# A nanobody against a DUF503 domain-containing protein

The target, a DUF503 domain-containing protein from uncultured Anaerococcus sp.: MKCIGRVCIYIYSLEIMVRIYDSFSLKDKRKTVKSILDYARFNLNVSAAEVGDQDMINLAGLAFVVVTSDNSLGKSILAKIIRKIETNYQVEIIEEYMERLV

The starting nanobody, numbered sequentially like the target: QVKLQESGGGLVQPGESLTLSCAVSVRGVRIVSLGWYRQAPGKQREMVASIRSGGRTNYLDSVKGRFTVSRDNTKNTVKLQMNSLKPEDTAIYYCNAISVERLRGSQYWGQGTQVTVSS

Backbone model:
């Protein structure tokens, strides 16, 4: 926890490994990954990137970071990404790790 | 090192069942997902069923209720029980494993086993 006067900040991260069922090329993978990252960036105001060294066209490592002044809000925002992926994409989350960094 | 060897394929009639088995040999990596893909002539390889290390399963919509994936950790095998087989299930079936380290994913494949459902 890091405080500036009476205001405290919280930083949460989410790291996931996803399997993309309908990816048959790097171009297919990039479309799906871009869509997921753009959802996080533009709908949730979350910093997002594809990460890791992946040697397959149907796997992607994704990372997300959010800053808030409310301890519970960061987890809630990142959980929306998980729900969006599970409900709107032909994608399986095979590993996930959420952590408070600050 | 990951080695996968499928068995149990064959020729069957519509409505019949088959059990595919995959012997799994793993050294030096953590496997987070095991499963089955299939590929019919002229078609893309597609995921049929998967089982994660925690036991959660996932299935292709067209096989839900007919196919069951299971893992036997004591025998280091993953199985696919295929019931109510249809001609459209005809394909080469591949055992698949995924390992993950520090957000690096690696995928491993068996040689495949042919399943043919006569029309």
């Amino acid at each position: 926890m890091k405080c500036i006067g009476r205001v405290c900040i919280y930083i949460y991260s989410l790291e996931i490994m996803v399997r993309i069922y309908d990816s048959f090329s790097l171009k297919d993978k990039r479309k799906t990954v871009k869509s997921i990252l753009d959802y996080a960036r533009f709908n949730l105001n979350v910093s997002a990137a594809e990460v890791g060294d992946q040697d397959m066209i149907n796997l992607a490592g994704l990372a997300f970071v959010v800053v808030t002044s409310d301890n519970s809000l960061g987890k809630s925002i990142l959980a929306k990404i998980i729900r969006k992926i599970e409900t709107n994409y032909q994608v399986e989350i095979i590993e996930e790790y959420m952590e408070r960094l600050v | 090192q990951v080695k996968l060897q499928e068995s149990g394929g064959g020729l069957v009639q519509p409505g019949e069942s088959l059990t595919l088995s995959c012997a799994v040999s793993v050294r030096g990596v953590r496997i987070v997902s095991l499963g089955w893909y299939r590929q019919a002539p002229g078609k893309q390889r597609e995921m049929v069923a998967s089982i994660r290390s925690g036991g959660r399963t996932n299935y292709l919509d067209s096989v839900k209720g007919r196919f069951t994936v299971s893992r036997d950790n004591t025998k280091n095998t993953v199985k696919l029980q295929m019931n109510s087989l249809k001609p459209e299930d005809t394909a080469i079936y591949y055992c698949n494993a995924i390992s993950v380290e520090r957000l690096r994913g690696s995928q491993y494949w068996g040689q495949g086993t042919q399943v043919t459902v006569s029309s």

Every structure and binding effect described here is computed, not measured.

## CDR1 and accompanying edits

Round 1. What happens with leucine in place of the binder's Arg30, arginine in place of Val32 and glutamine in place of Ser50?

Result: The trio is predicted to destabilize the complex. In the template, here the starting design, Arg30 forms a salt bridge with target Glu95, Val32 rests against that glutamate, and Ser50 hydrogen-bonds to target Glu92. The variant has no reliable pose, but leucine cannot replace the charge pairing.

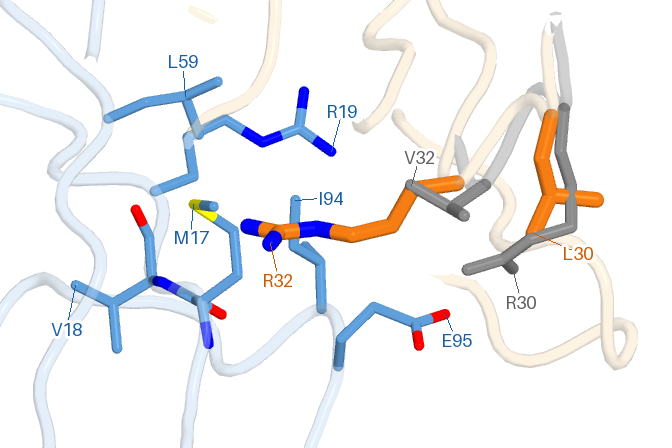
Leu30 and Arg32 overlaid on the template's pose near target Arg19, Ile94 and Glu95, with old side chains gray, new ones orange and target residues blue. In every panel, a dashed line is a polar contact in that particular model; the description keeps to bonds found in a majority of the models.

Round 2. How does glutamine in place of binder Ser33 fare?

Result: It is a poorer predicted binder. Ser33 hydrogen-bonds to target Arg19. Glutamine can also hydrogen-bond, yet no dependable pose emerges, suggesting that it is too long for this spot.

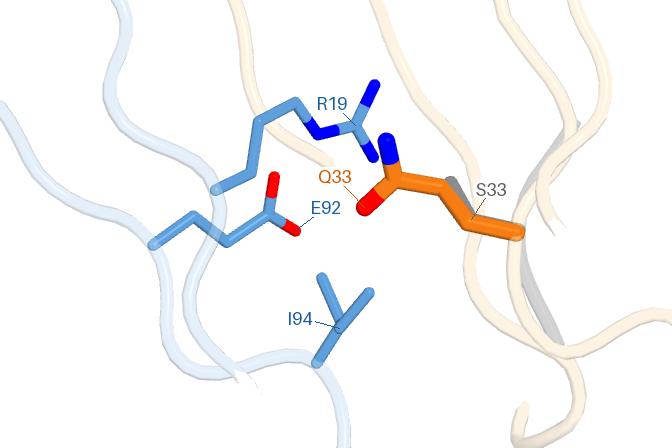
Gln33 overlaid near target Arg19, Glu92 and Ile94.

Round 3. What about arginine in place of binder Ser33, isoleucine in place of Leu103 and glycine in place of Ser106?

Result: The calculation disfavors them, leaving the pose uncertain. Template Leu103 touches target Glu15 and Val51, while Ser106 only grazes target Met56. Arg33 is a plausible culprit, bringing bulk and like charge toward target Arg19.

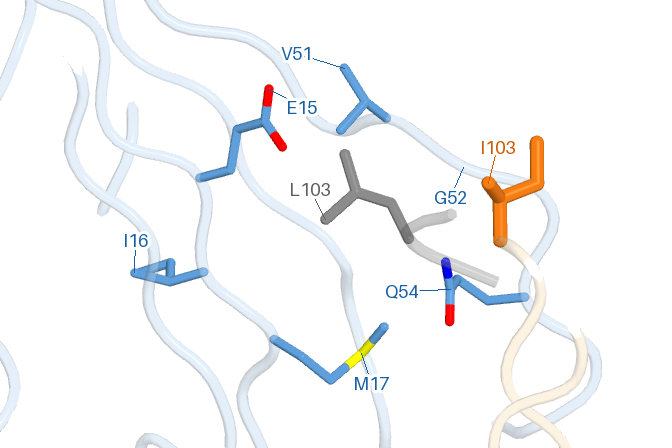
Ile103 overlaid near target Glu15, Met17 and Val51.

Round 4. What follows from tyrosine in place of each of binder Ser33, Arg52 and Arg104, with arginine in place of Ile98?

Result: The modelled interface deteriorates, with no trustworthy pose. Tyrosine cannot reproduce Arg52's salt bridge to target Glu92, and Arg98 puts charge where isoleucine lay against target Arg19, Leu59 and Ile94. Either could hurt, as could the bulk at 33.

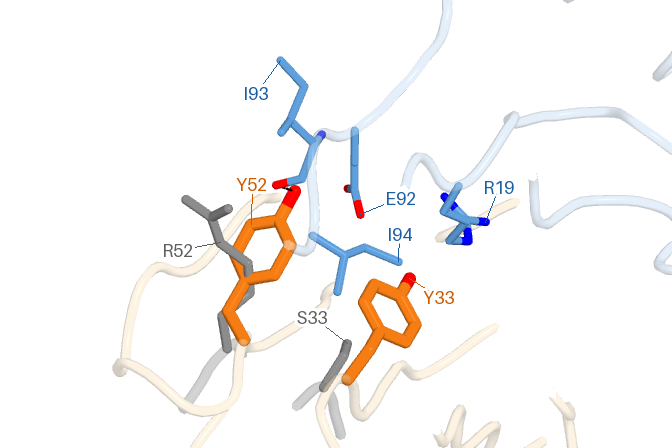
Tyr52 and Tyr33 with target Arg19, Glu92, Ile93 and Ile94.

## Across CDR3 and CDR2

Round 5. What does tyrosine in place of binder Arg102 do?

Result: Predicted binding is essentially unchanged, and the template stays. Arginine has no steady partner, whereas tyrosine leans on target Glu15 and hydrogen-bonds to it. These added contacts bring no evident benefit.

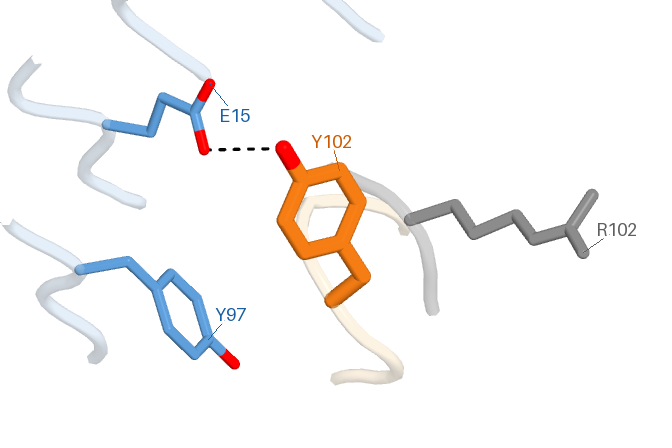
Tyr102 with target Glu15 and Tyr97.

Round 6. How does the binder respond to asparagine in place of Arg56, glutamine in place of Ile98, isoleucine in place of Leu103 and threonine in place of Gly105?

Result: The calculation finds little difference, so the template stands. The pose shifts and Arg56's salt bridge to target Glu86 disappears. Gln98 hydrogen-bonds to target Asn58, and Thr105 settles against target Met17, Met56 and Leu59. Gains may offset losses.

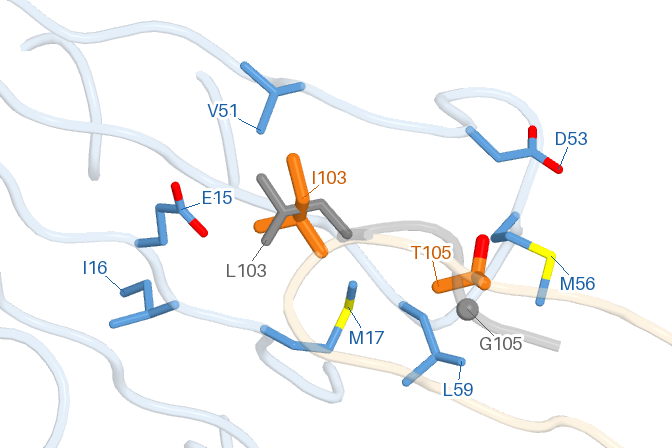
Ile103 and Thr105 with target Glu15, Met17, Val51, Met56 and Leu59.

Round 7. What about glycine in place of binder Ser50, threonine in place of Arg52, serine in place of Asn58 and tyrosine in place of Gln107?

Result: The modelled interface holds level, and the edits are not kept. In a shifted pose, Thr52 touches target Arg19 and Glu92 without the old salt bridge. Ser58 hydrogen-bonds to target Arg19, and Tyr107 to the backbone of target Ile57, perhaps compensating.

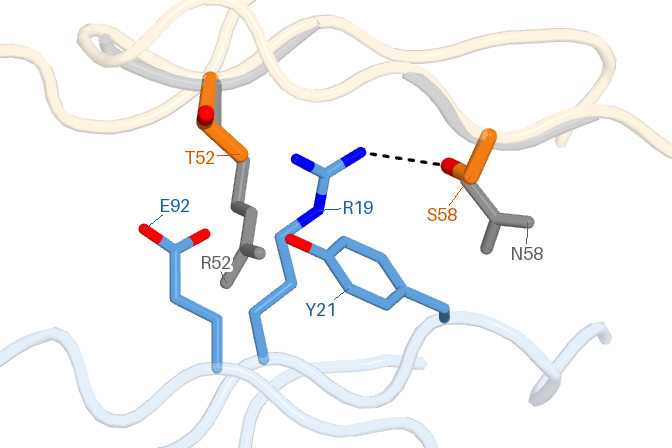
Thr52 and Ser58 near target Arg19, Tyr21 and Glu92, with the old binder overlaid on the new pose.

Round 8. What comes of arginine in place of binder Ser50, aspartate in place of Ile98 and tyrosine in place of Gln107?

Result: This combination is disfavored by the calculation, and no convincing pose appears. Tyr107 was tolerated in round 7, so suspicion falls on the bulk of Arg50 or on Asp98, a charge beside greasy target Leu59 and Ile94.

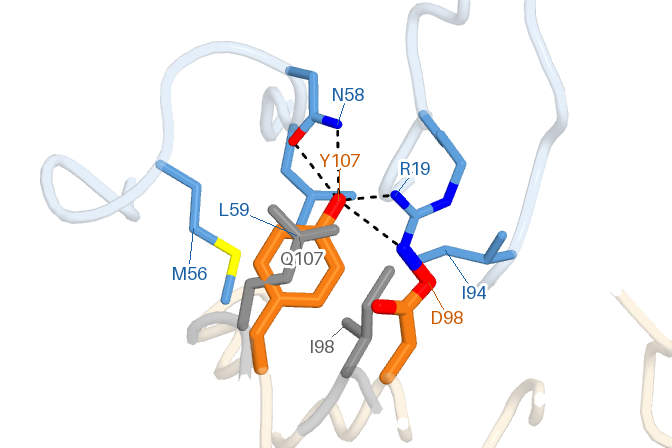
Tyr107 and Asp98 with target Arg19, Met56, Leu59 and Ile94.

Round 9. And threonine in place of binder Ser33, proline in place of Ser50 and aspartate in place of Asn58?

Result: The variant is a poorer predicted binder, with an unresolved pose. Proline cannot make Ser50's hydrogen bond and may distort the strand. Asp58, replacing a partner of target Tyr21, could repel nearby target Glu92.

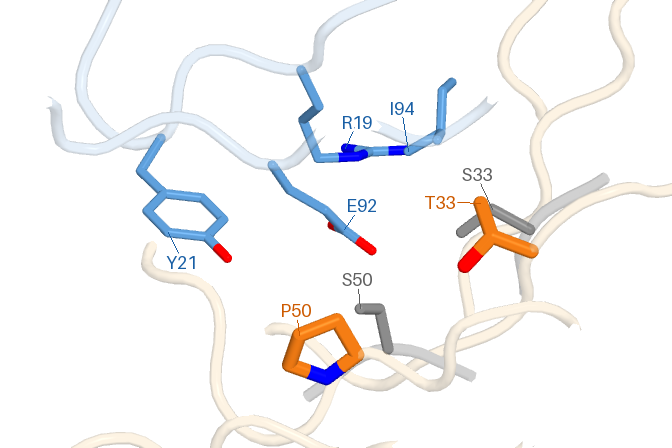
Pro50 and Thr33 with target Arg19, Tyr21, Glu92 and Ile94.

## CDR3 and the target around Met17 and Leu59

Round 10. What happens with leucine in place of binder Val100, tyrosine in place of Arg102 and alanine in place of Gly105?

Result: The modelled interface improves, and this becomes the template. Leu100 keeps valine's contacts with target Met17 and Glu95. Position 105 trades a backbone hydrogen bond to target Gln54 for contact with Met17, while Tyr102 only brushes target Glu15. Since Tyr102 alone was neutral, fuller hydrophobic cover of the methionine is a reasonable explanation.

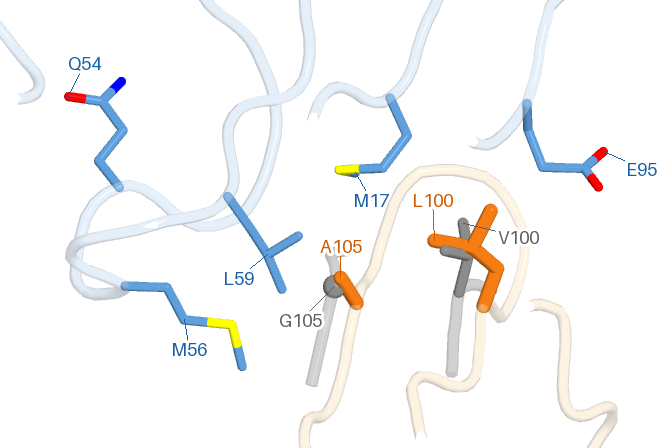
Ala105 and Leu100 with target Met17, Gln54 and Glu95.

Round 11. How about isoleucine in place of binder Asn58, histidine in place of Leu100 and asparagine in place of Leu103?

Result: These edits are predicted to destabilize the complex greatly, and no firm pose remains. Isoleucine cannot make Asn58's side-chain hydrogen bonds, and polar residues replace the leucines against target Met17 and Glu15. Their separate costs are unknown.

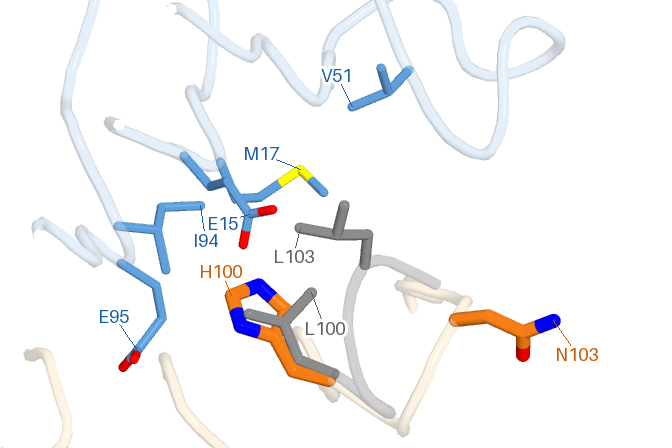
Asn103 and His100 overlaid near target Glu15, Met17 and Glu95.

Round 12. What is the effect of tyrosine in place of binder Leu103?

Result: The calculation strongly disfavors it. Leucine sits against target Glu15, whereas tyrosine yields no credible pose. With isoleucine tolerated in round 6, the larger polar ring probably fits badly.

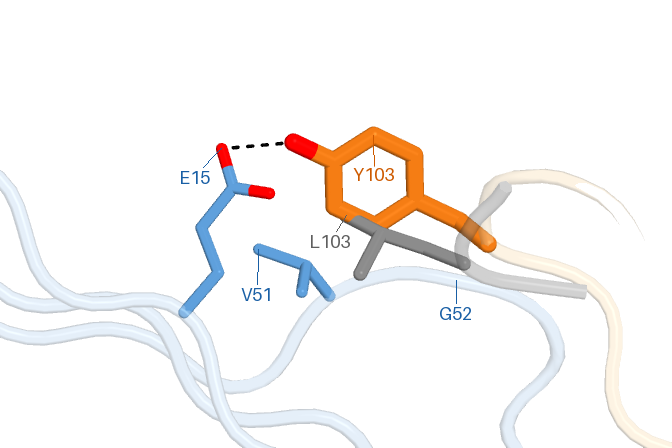
Tyr103 with target Glu15, Val51 and Gly52.

Round 13. What about aspartate in place of both binder Arg30 and Gln107, glutamate in place of Asn58 and valine in place of Leu100?

Result: The variant is a far poorer predicted binder, lacking a reliable pose. Asp30 likely turns attraction to target Glu95 into repulsion, and Glu58 may repel target Glu92. Asp107 puts charge where glutamine touched target Met56 and Leu59.

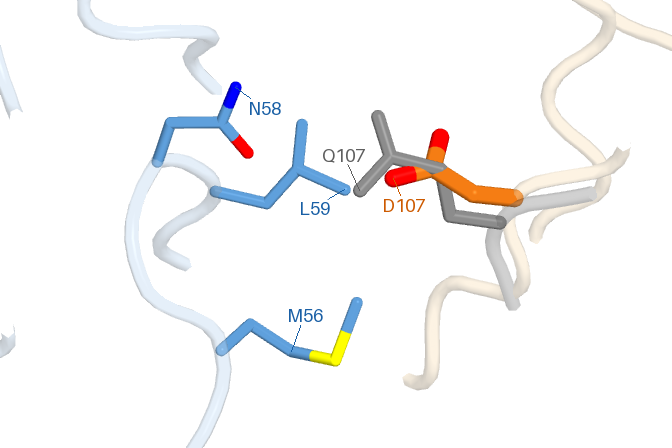
Asp107 with target Met56, Asn58 and Leu59.

Round 14. How does the binder take glutamate in place of Ser33, tryptophan in place of both Ile98 and Leu100, and tyrosine in place of Ala105?

Result: The modelled interface deteriorates sharply, and the pose is uncertain. Large rings replace compact groups against target Leu59 and Met17, so crowding seems likely. Glu33 might pair with target Arg19, but it also lengthens a sensitive position.

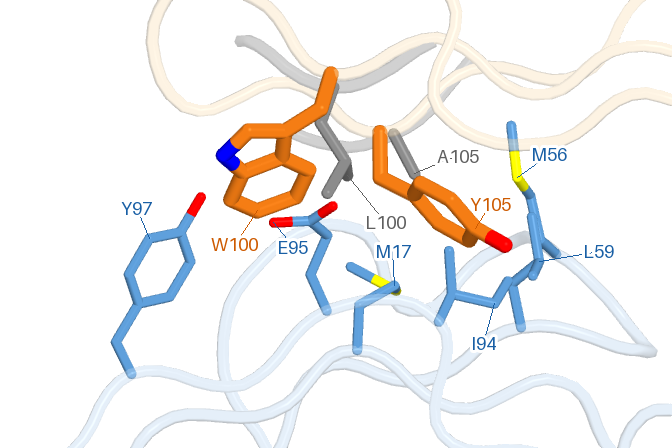
Trp100 and Tyr105 overlaid near target Met17, Met56, Leu59 and Glu95.

Round 15. What does leucine in place of binder Ile98 do?

Result: It is predicted to stabilize the complex and joins the template. Both isomers touch target Leu59. Around them, binder Ala105 moves from target Met17 to Met56, and framework Glu46 and Met47 reach target Phe24 and Arg19, although Gln107 loses its hydrogen bond to target Asn58. Leucine's different branching may let the surfaces settle better.

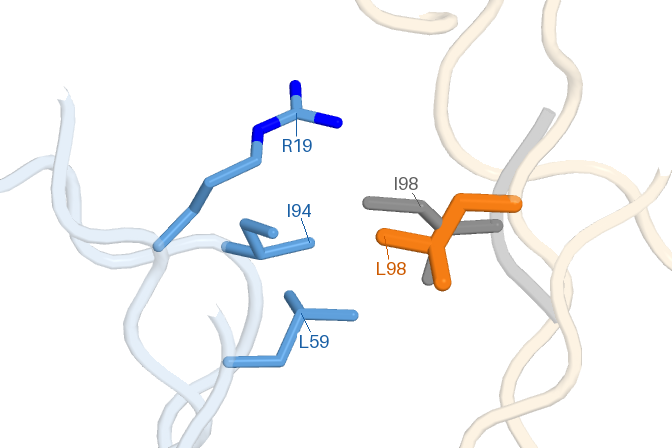
Leu98 with target Arg19, Leu59 and Ile94.

## CDR2, CDR1 and the target from Glu86 to Glu95

Round 16. What follows from alanine in place of both binder Val32 and Ser33, aspartate in place of Gly54 and serine in place of Asn58?

Result: The calculation favors this set, which becomes the template. Ala32 moves from target Ile94 to Glu95, and Ala33 gives up serine's hydrogen bond to rest on Ile94. Ser58 touches target Tyr21 and Glu92, hydrogen-bonding to the tyrosine through backbone, while Asp54 has no steady partner. Binder Ser50 and Asn96 gain hydrogen bonds to target Glu92 and Arg19. Smaller side chains may allow a closer fit, though no single edit can be credited.

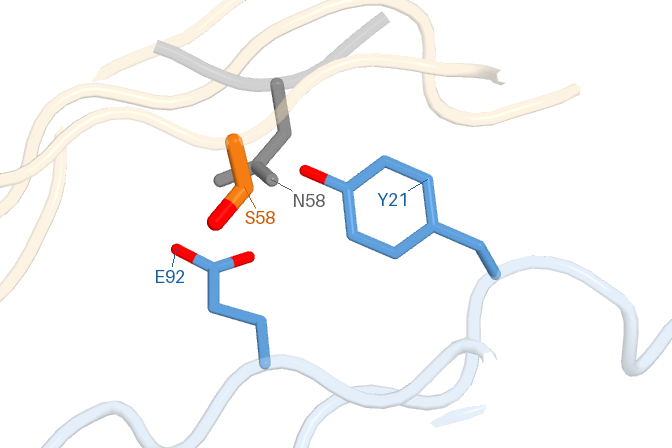
Ser58 with target Tyr21 and Glu92.

Round 17. How does threonine in place of binder Arg56 fare?

Result: Predicted binding becomes much poorer. The salt bridge to target Glu86 vanishes, along with the contacts of binder Ala32 and Ala33. Arg56 appears to anchor this pose, although round 6 tolerated its loss amid other edits and a shifted pose.

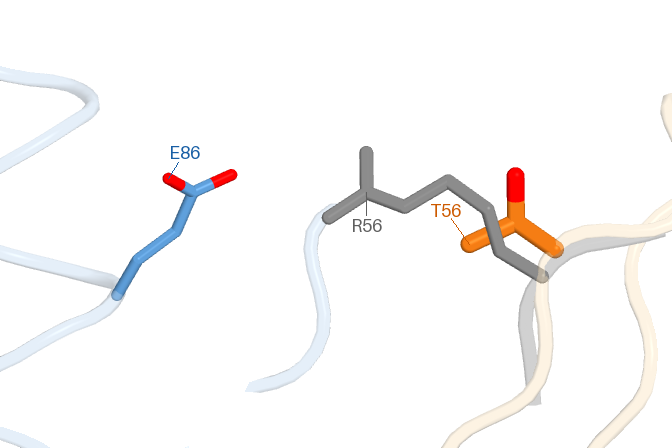
Thr56 with target Glu86.

Round 18. What about valine in place of binder Arg52, phenylalanine in place of Arg56 and glutamate in place of Ser58?

Result: The calculation heavily disfavors them and finds no dependable pose. Neither hydrophobic replacement can form the salt bridges to target Glu92 and Glu86, and Glu58 probably adds repulsion beside Glu92.

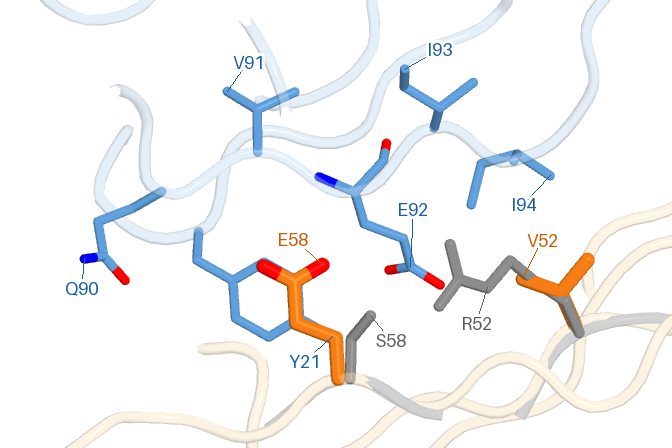
Glu58 and Val52 overlaid near target Tyr21, Glu92, Ile93 and Ile94.

## What this target wants

The best design comes from round 16 and also carries the edits of rounds 10 and 15. It is a far better predicted binder than the start, with a moderately confident interface.

Its sequence: QVKLQESGGGLVQPGESLTLSCAVSVRGVRIAALGWYRQAPGKQREMVASIRSDGRTSYLDSVKGRFTVSRDNTKNTVKLQMNSLKPEDTAIYYCNALSLEYLRASQYWGQGTQVTVSS

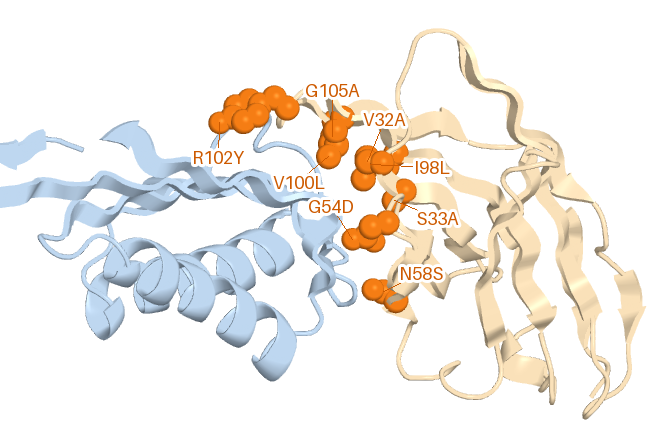
The final complex, with the target pale blue, the binder pale orange and side chains that differ from the start as orange spheres.

The predictions favor arginines at binder positions 30, 52 and 56, facing target Glu95, Glu92 and Glu86, though only Arg56 was tested alone. They favor leucines at 98, 100 and 103, covering target Leu59, Ile94, Met17 and Glu15. Small residues suit binder positions 32, 33, 50, 58 and 105. Binder Tyr37, Ser50 and Asn96 supply hydrogen bonds to target Arg19, while the framework also meets target Tyr21 and Phe24.

On this evidence, avoid long side chains at binder position 33, tyrosine at 103 and losing Arg56 without compensation. Acids at 30 or 58, charges at 98 and large rings at 98, 100 or 105 also look risky, but were tried only alongside other edits.